User: What is the target, and where does the antibody sit on it?

Model: It is a bacterial CheW-like domain-containing protein, possibly just one domain of it. The modelled site consists mostly of strands, with neighbouring loops and a little helix.

User: Here is the target sequence: MAQQYMPQQKTRTALVLFLKGVATPLLLYFDNPQAVYLEMKQLMKNPSPVLVEKEANGPVKKIAFVSTQISGVVLQDEVYV

And here is the starting antibody Fv: VH: QVQLVQSGAEVKKPGSSVKVSCKASGGISNNLNISWVRQAPGQGLEWMGWIYDGLGKTNYAQKFQGRVIITADESSNTAYMELNSLKSEDTAVYYCAKSVFVRESPDDPNPSYVLHIWGQGTMVTVSS VL: DIVLTQTPLSLPVSLGDQASISCRSSQSISIDNIFSGLHWYLQKPGQSPKLLIYKASNRASGVPDRFSGSGSGTDFTLKISRVEAEDLGVYFCSQYEFFKSMTFGAGTKLELK

Structure prediction before any mutation:
């Protein structure tokens, strides 16, 4: 009996980046998303603005933004279906 | 493989509270982005609320505002749903479900946000 | 809040029949971005719901091609070209608004005559 509707699970993690004044969050992909997540949280604690530049693996290939513009960051699981 | 395992069935009296747990395993991120959905016997699905643990944000359906509390414990990778002031109409199966982005390929610029991974459900029976 | 109205609520069929299920929303639902969408779930007896169709027309992995979804705006349809026994259960349409809310239709029970 086939197990219909049991998808093959391939996964990765999106880093969802929320920027102040921008209604639409960005979906970013990195080789080590947890390290980038921690880096972003550390930058959010620092009131001094710095330019953050990242190369990424997904549809967004490069991004630059000012660290004080980060309003949130989430790691979000992604499944290929 | 990401899996959600819920706590066992509960029998409760009217006026009491229930707290259902939902432990995630097999995920890469460990962030708990969980929705709670209930289903009364013979009825449809009813969304109760969600938590985005990484942002410390929750949102509840208006019907449950004031009675439901959704929390998460990142250290144990477990989400909780507490429903207070129970009534007989709260008898239902309570599901946790993990929202994920789904896409056909890595290059699809527009993934969809869906409840793709569901716990097994927890039956909560409210009776005197 | 967006209200989803499914018709019919019960759909008795014989195996091999075509089946068609409608989901109408109270507001237009965008399917061209990541921030909203219309999805279909199947719940078989005694099981948790499982994703069937996402973004109105995309089959989830492992879903047979006898299932097709269509629609835009406020009117969405799920079709099964030849119902098999494993397709029996309750079908729910669902919509989401990212970081806001989700809603479900009342469900359509696909059952044998």
């Amino acid at each position: 009996m086939a197990q219909q509707y049991m998808p093959q699970q391939k996964t990765r993690t999106a880093l969802v980046l929320f920027l102040k004044g921008v209604a639409t969050p960005l979906l970013l992909y990195f080789d080590n998303p947890q390290a980038v997540y921690l880096e972003m949280k550390q930058l959010m604690k620092n009131p001094s603005p710095v330019l953050v530049e990242k190369e990424a693996n997904g549809p967004v290939k490069k991004i630059a933004f000012v660290s004080t513009q980060i309003s949130g960051v989430v790691l979000q699981d992604e499944v290929y279906v | 493989q990401v899996q959600l395992v819920q706590s066992g069935a509960e029998v409760k009296k009217p006026g009491s509270s229930v707290k259902v747990s939902c432990k995630a395993s097999g995920g890469i991120s460990n962030n708990l982005n969980i929705s709670w959905v209930r289903q009364a016997p013979g009825q449809g699905l009813e969304w109760m609320g969600w938590i985005y643990d990484g942002l410390g944000k929750t949102n509840y359906a208006q019907k449950f505002q004031g009675r439901v509390i959704i929390t998460a414990d990142e250290s144990s990778n477990t989400a909780y749903m507490e429903l207070n002031s129970l009534k007989s109409e709260d008898t239902a199966v309570y599901y946790c479900a993990k929202s994920v982005f789904v896409r056909e390929s890595p290059d699809d610029p527009n993934p969809s946000y869906v409840l793709h991974i569901w716990g097994q459900g927890t039956m909560v029976t409210v009776s005197s | 809040d967006i209200v989803l109205t499914q018709t019919p609520l019960s759909l008795p069929v014989s195996l091999g029949d075509q089946a068609s299920i409608s989901c109408r929303s109270s507001q237009s639902i965008s399917i061209d971005n990541i921030f909203s969408g219309l999805h279909w779930y199947l719940q078989k007896p005694g099981q948790s719901p499982k994703l069937l169709i996402y973004k109105a027309s995309n089959r989830a992995s492992g879903v047979p091609d006898r299932f097709s979804g269509s629609g835009s705006g406020t009117d969405f349809t799920l079709k099964i070209s030849r119902v098999e026994a494993e397709d029996l259960g309750v079908y729910f349409c669902s919509q989401y608004e990212f970081f806001k809310s989700m809603t479900f239709g009342a469900g359509t029970k696909l059952e044998l005559k």

How should I read your answers?

Model: Every structure and binding outcome here is a computational prediction, not a measurement. Numbering runs sequentially along each chain. Each step is compared with the current lead, initially the starting design.

User: How does light-chain F35W change affinity for the target?

Model: It probably leaves it unchanged. In CDR-L1, the larger tryptophan rests against target Thr24 and Pro25 just as phenylalanine does, finding no new partner. The starting design stays.

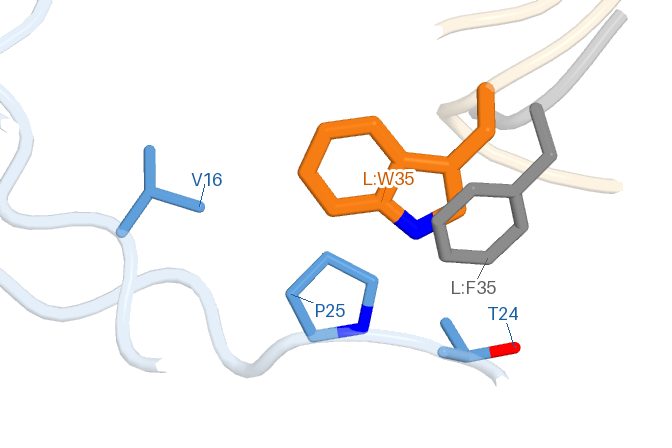
Light-chain F35W near target Val16, Thr24 and Pro25, with the old side chain gray, the new one orange and target residues blue. Each close-up shows one of several predicted models, with close polar atoms joined by dashes; the text follows the consensus of the predictions, so the two can differ.

User: Is binding preserved with heavy-chain E104R+H116Y?

Model: It is predicted to be preserved and improved, so this becomes the current lead. Both positions lie in CDR-H3. Heavy-chain Tyr116 covers target Val79 and Val81, where histidine reaches only Val79, while position 104 only grazes the target with either charge. Broader nonpolar contact may help, but the replacements are not separated.

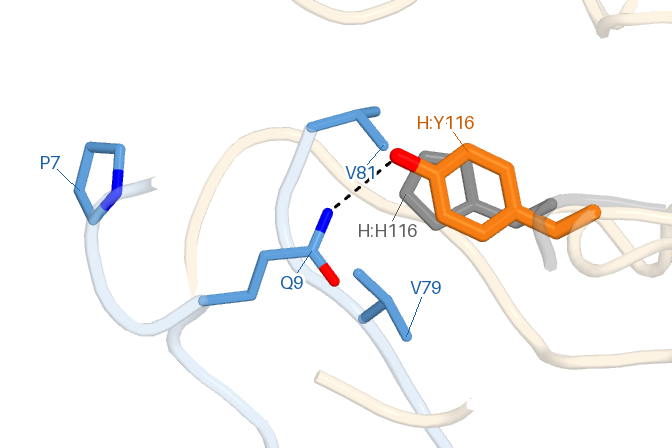
Heavy-chain H116Y near target Pro7, Gln9, Val79 and Val81.

User: Verdict on heavy-chain S29K+N30T+V102I?

Model: Beneficial, by prediction, and all three are carried forward. In CDR-H1, heavy-chain Asn30 contacts only target Leu75, whereas threonine lies along Leu75, Gln76 and Asp77 and hydrogen-bonds to Asp77. Its neighbour, heavy-chain Asn31, gains backbone pairing with target Leu75. Position 29 makes only glancing contact before and after, and position 102 shifts from target Val81 to Val79. A better-seated CDR-H1 is a plausible cause.

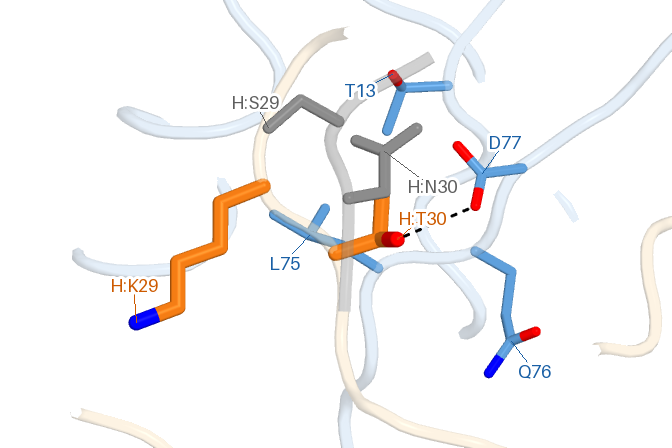
Heavy-chain N30T and S29K near target Thr13, Leu75, Gln76 and Asp77.

User: Does light-chain I34T outperform the current lead?

Model: No, they are predicted to perform alike, so it is not kept. This CDR-L1 isoleucine only brushes target Thr24, and threonine makes no lasting contact, so there seems little to lose.

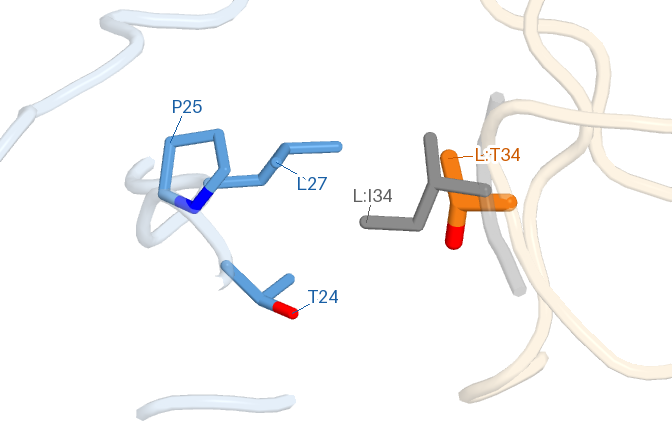
Light-chain I34T near target Thr24, Pro25 and Leu27.

User: Any binding penalty from heavy-chain I28V+S105N with light-chain F35V?

Model: None is predicted, and no bonus either. The smaller valines give up contacts, heavy-chain 28 with target Thr13 and light-chain 35 with target Pro25. Heavy-chain 105 stays marginal. Hydrogen bonds appearing elsewhere, to target Tyr37 and Gln76, may compensate. The current lead stands.

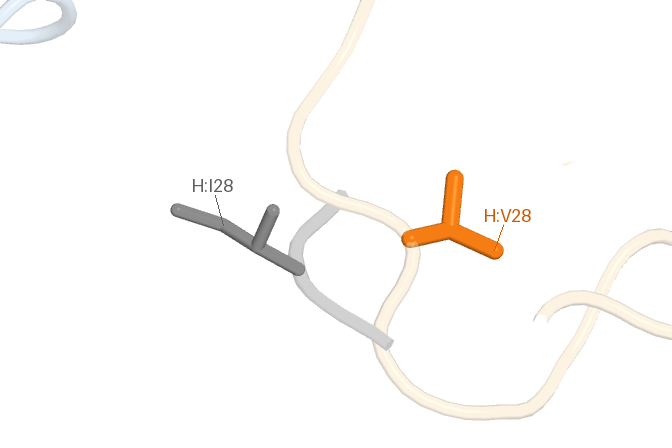
Heavy-chain I28V, with the old binder laid onto the new pose and no target residue close enough to draw.

User: How does heavy-chain N33S+D107T change affinity?

Model: It probably leaves it unchanged, and neither is kept. The shorter serine in CDR-H1 loses a hydrogen bond to target Gln76, and the uncharged threonine in CDR-H3 loses a salt bridge to target Lys61. Either those links matter little, or gains such as a backbone hydrogen bond from heavy-chain Ser99 to target Gln76 offset them.

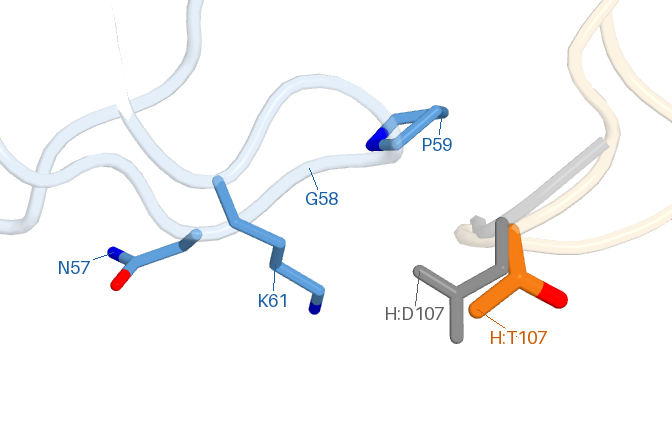
Heavy-chain D107T near target Asn57, Gly58, Pro59 and Lys61.

User: Is binding preserved with heavy-chain Y52L?

Model: Preserved and improved, the predictions say, making this the current lead. Neither side chain at this CDR-H2 position holds a steady target contact in this comparison, so direct contacts do not explain it. Perhaps the smaller residue lets nearby loops settle: heavy-chain Asn31 gains a hydrogen bond to target Tyr37, and heavy-chain Leu55 reaches target Gly72.

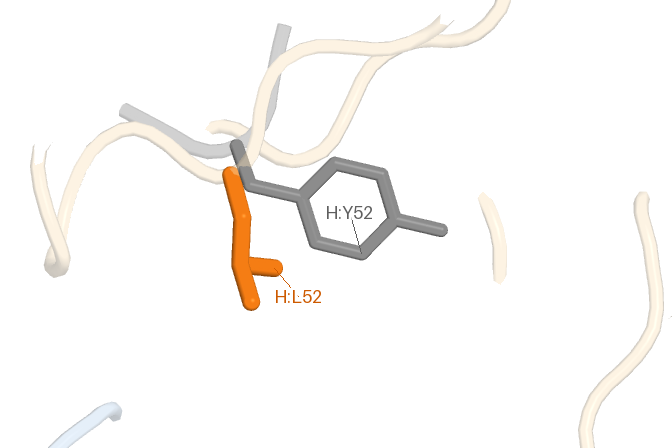
Heavy-chain Y52L, with no target residue close enough to draw.

User: Verdict on heavy-chain F101A+P106R+Y113N?

Model: Detrimental, by prediction, so the set is dropped. In CDR-H3, heavy-chain Ala101 keeps the backbone pairing with target Asp77 and Val79 but loses the ring's nonpolar contact with Val16 and Leu27. Heavy-chain Arg106 keeps proline's contacts but brings a positive charge near target Arg12. Heavy-chain Asn113 trades packing against target Gln76 for a hydrogen bond. Lost packing and repulsion are both plausible causes.

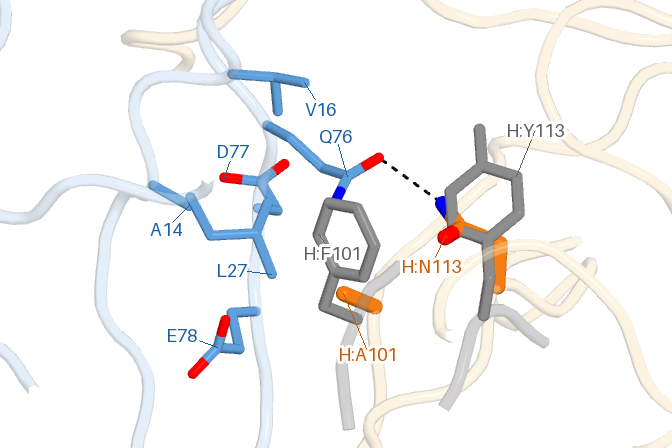
Heavy-chain F101A and Y113N near target Ala14, Val16, Leu27, Gln76, Asp77 and Glu78.

User: Does light-chain F35W outperform the current lead in this background?

Model: Yes, it is predicted to, and it is carried forward. Tryptophan keeps target Thr24 and Pro25 and actually loses Leu27, so its own contacts do not explain the gain. Elsewhere, the backbones of heavy-chain Lys29 and Asn31 gain hydrogen bonds to target Gln34 and Gln76 respectively. Since the same replacement is neutral in the starting design, its value appears to depend on its surroundings.

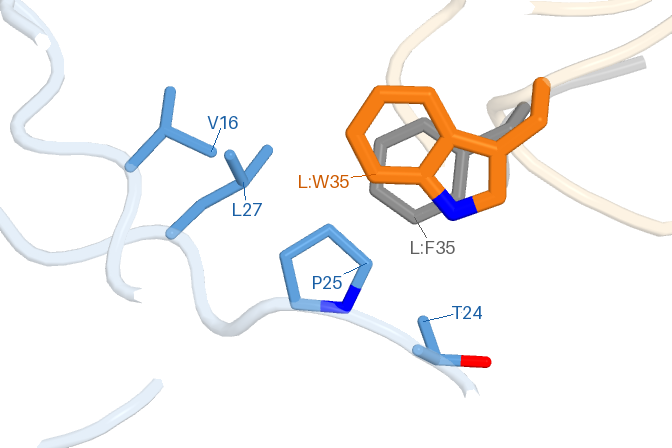
Light-chain F35W near target Val16, Thr24, Pro25 and Leu27.

User: Any binding penalty from heavy-chain N33L?

Model: Yes, a penalty is predicted, and asparagine stays. Leucine cannot make its hydrogen bond to target Gln76. Serine also loses that bond without evident cost, though alongside another replacement, so the trouble may be a bulky nonpolar group beside a polar partner.

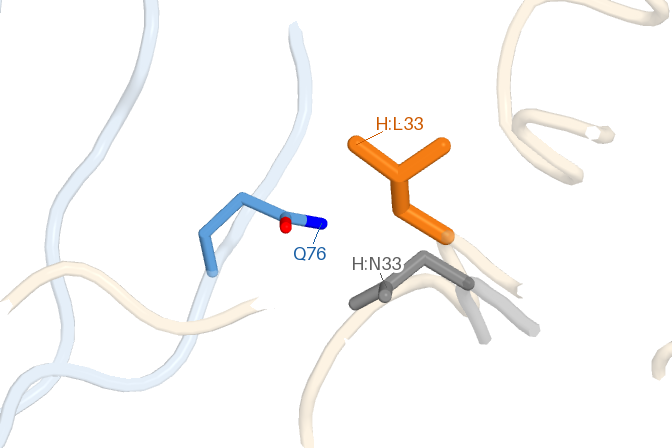
Heavy-chain N33L near target Gln76.

User: How does heavy-chain R103L change affinity?

Model: It probably lowers it greatly, and arginine stays. Despite lying near target Arg12, this CDR-H3 arginine forms a salt bridge with target Glu78 and a hydrogen bond to Tyr29. Leucine touches target Glu78 and Tyr80 and keeps the backbone pairing with Val79, but supplies neither side-chain bond, which likely accounts for the drop.

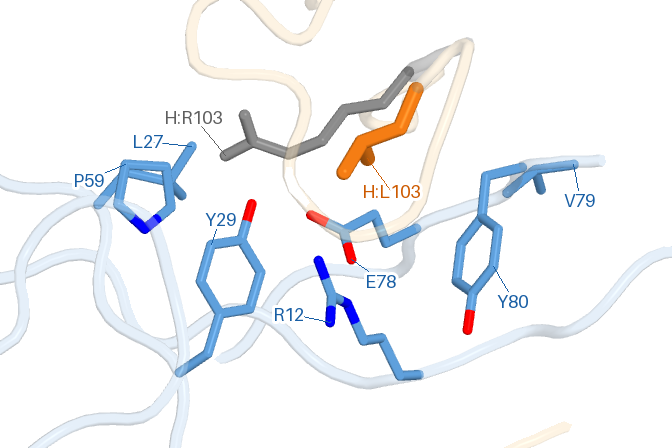
Heavy-chain R103L near target Arg12, Tyr29, Glu78, Val79 and Tyr80.

User: Is binding preserved with heavy-chain S99T?

Model: No, predicted binding is reduced, so serine stays. Both residues only skim target Gln76. However, heavy-chain Ile102 loses contact with target Val79, and heavy-chain Arg103 its packing against target Tyr29, so the added branch may nudge CDR-H3 out of place.

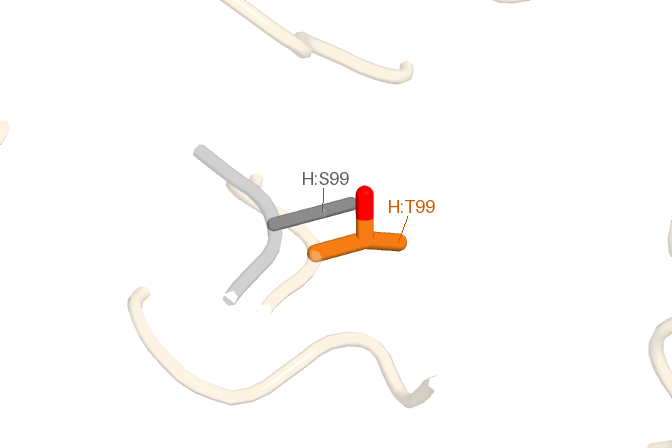
Heavy-chain S99T, with no target residue close enough to draw.

User: Verdict on heavy-chain N31I?

Model: Strongly detrimental in the predictions, and it is discarded. The asparagine touches target Val74 and hydrogen-bonds to Tyr37 and the Leu75 backbone, while its own backbone bonds to Leu75 and Gln76. Isoleucine merely leans on target Leu75. A branched nonpolar side chain apparently cannot support this network.

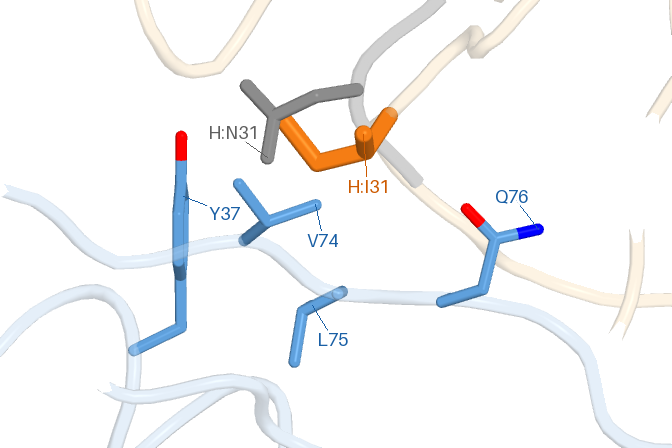
Heavy-chain N31I near target Tyr37, Val74, Leu75 and Gln76.

User: Does heavy-chain T30N outperform the current lead?

Model: No, it is predicted to underperform by a wide margin, so threonine stays. Restoring the original asparagine removes the packing along target Leu75 to Asp77 and the hydrogen bond to Asp77. Heavy-chain Lys29 and Asn31 lose backbone bonds to the target too. This isolates one of the earlier three replacements and suggests that threonine seats the whole loop.

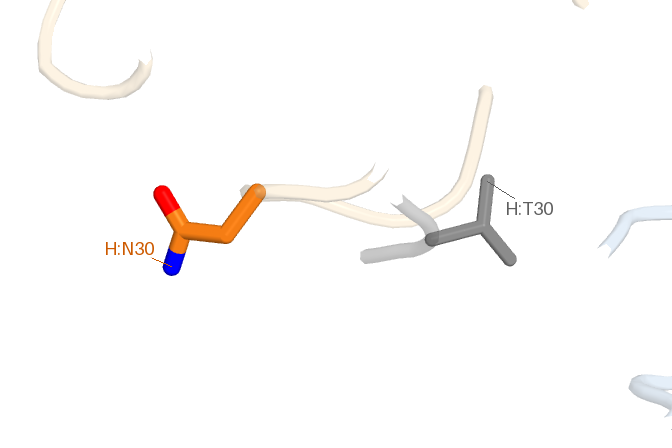
Heavy-chain T30N, with the old binder laid onto the new pose and no target residue close enough to draw.

User: Any binding penalty from heavy-chain R103F?

Model: Yes, a large predicted penalty, and it is not kept. The ring lies against target Arg12, Glu78, Val79 and Tyr80, and backbone pairing extends to Val81. Yet as with leucine, the Glu78 salt bridge and Tyr29 hydrogen bond vanish. Extra packing seems no substitute for them.

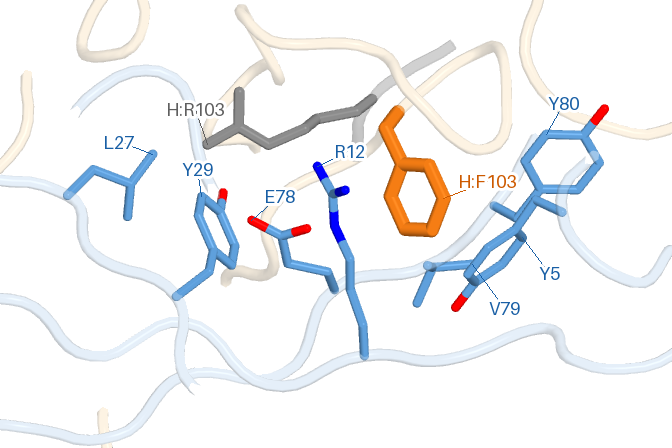
Heavy-chain R103F near target Arg12, Tyr29, Glu78, Val79 and Tyr80.

User: How does heavy-chain P106L change affinity?

Model: It probably lowers it, so proline stays. Leucine still meets target Tyr80, but the backbone hydrogen bond to target Arg12 disappears. Proline's rigidity may help shape this part of CDR-H3, although arginine here keeps that bond, so the bond does not strictly need proline.

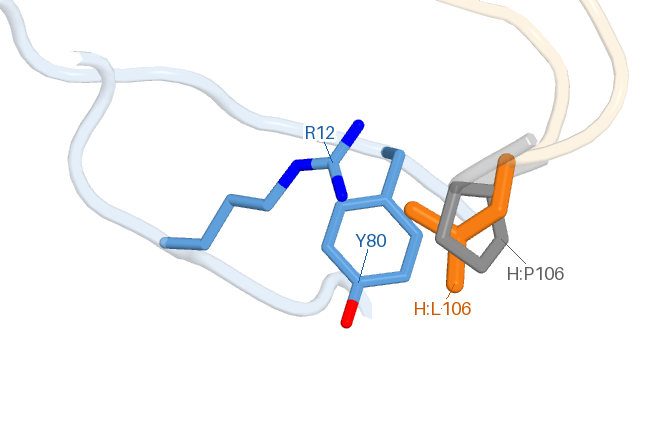
Heavy-chain P106L near target Arg12 and Tyr80.

User: Is binding preserved with heavy-chain N31H+S112A and light-chain I34P?

Model: Yes, it is predicted to be essentially preserved, and the current lead stands. Unlike isoleucine, heavy-chain His31 keeps asparagine's hydrogen-bond network, and it also packs against target Tyr37. Heavy-chain 112 has no stable target contact either way, and light-chain Pro34 touches target Leu27 as isoleucine does. Position 31 thus seems to need hydrogen-bonding ability more than asparagine itself.

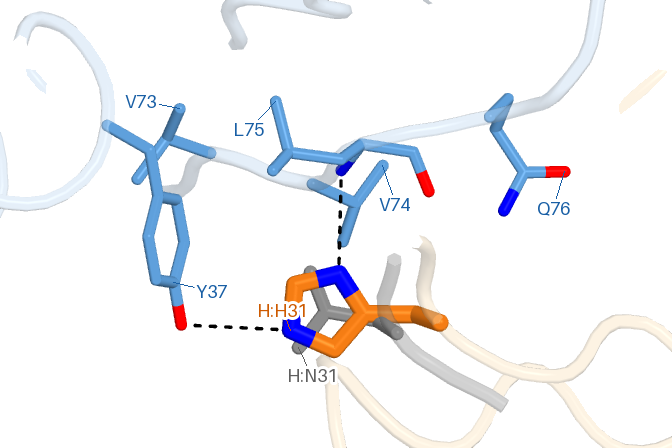
Heavy-chain N31H near target Tyr37, Val73, Val74, Leu75 and Gln76.

User: Which design is best overall?

Model: The one carrying heavy-chain S29K+N30T+Y52L+V102I+E104R+H116Y and light-chain F35W. It is predicted to bind far better than the start, with a confidently modelled interface.

Its sequence is: VH: QVQLVQSGAEVKKPGSSVKVSCKASGGIKTNLNISWVRQAPGQGLEWMGWILDGLGKTNYAQKFQGRVIITADESSNTAYMELNSLKSEDTAVYYCAKSVFIRRSPDDPNPSYVLYIWGQGTMVTVSS VL: DIVLTQTPLSLPVSLGDQASISCRSSQSISIDNIWSGLHWYLQKPGQSPKLLIYKASNRASGVPDRFSGSGSGTDFTLKISRVEAEDLGVYFCSQYEFFKSMTFGAGTKLELK

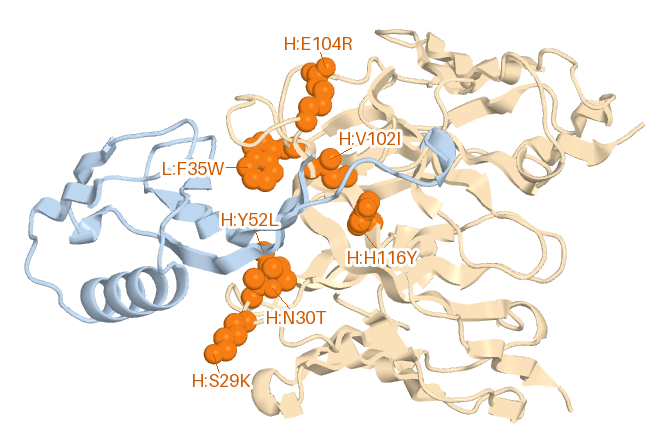
The whole final complex, with the target pale blue, the binder pale orange and side chains that differ from the start as orange spheres.

User: What does this target want from a binder?

Model: The predictions favor backbone pairing along the target strand from Val74 to Val79, supported by well-matched side chains. In CDR-H1, that means threonine at heavy-chain 30 against target Asp77, asparagine or histidine at heavy-chain 31 for target Tyr37 and Leu75, and a small polar residue at heavy-chain 33 beside target Gln76.

In CDR-H3, they favor arginine at heavy-chain 103 for target Glu78 and Tyr29, with serine at 99 and proline at 106. Heavy-chain Phe101 over target Val16 and Leu27, and heavy-chain Tyr116, also look useful, though neither is changed alone. Leucine at heavy-chain 52 and, depending on background, tryptophan at light-chain 35 appear to help indirectly, while light-chain 34 is tolerant.

They disfavor nonpolar replacements at heavy-chain 31, 33 and 103, asparagine at 30, branching at 99 and leucine at 106. Above all, avoid trading the polar links of heavy-chain 30, 31 and 103 for packing alone.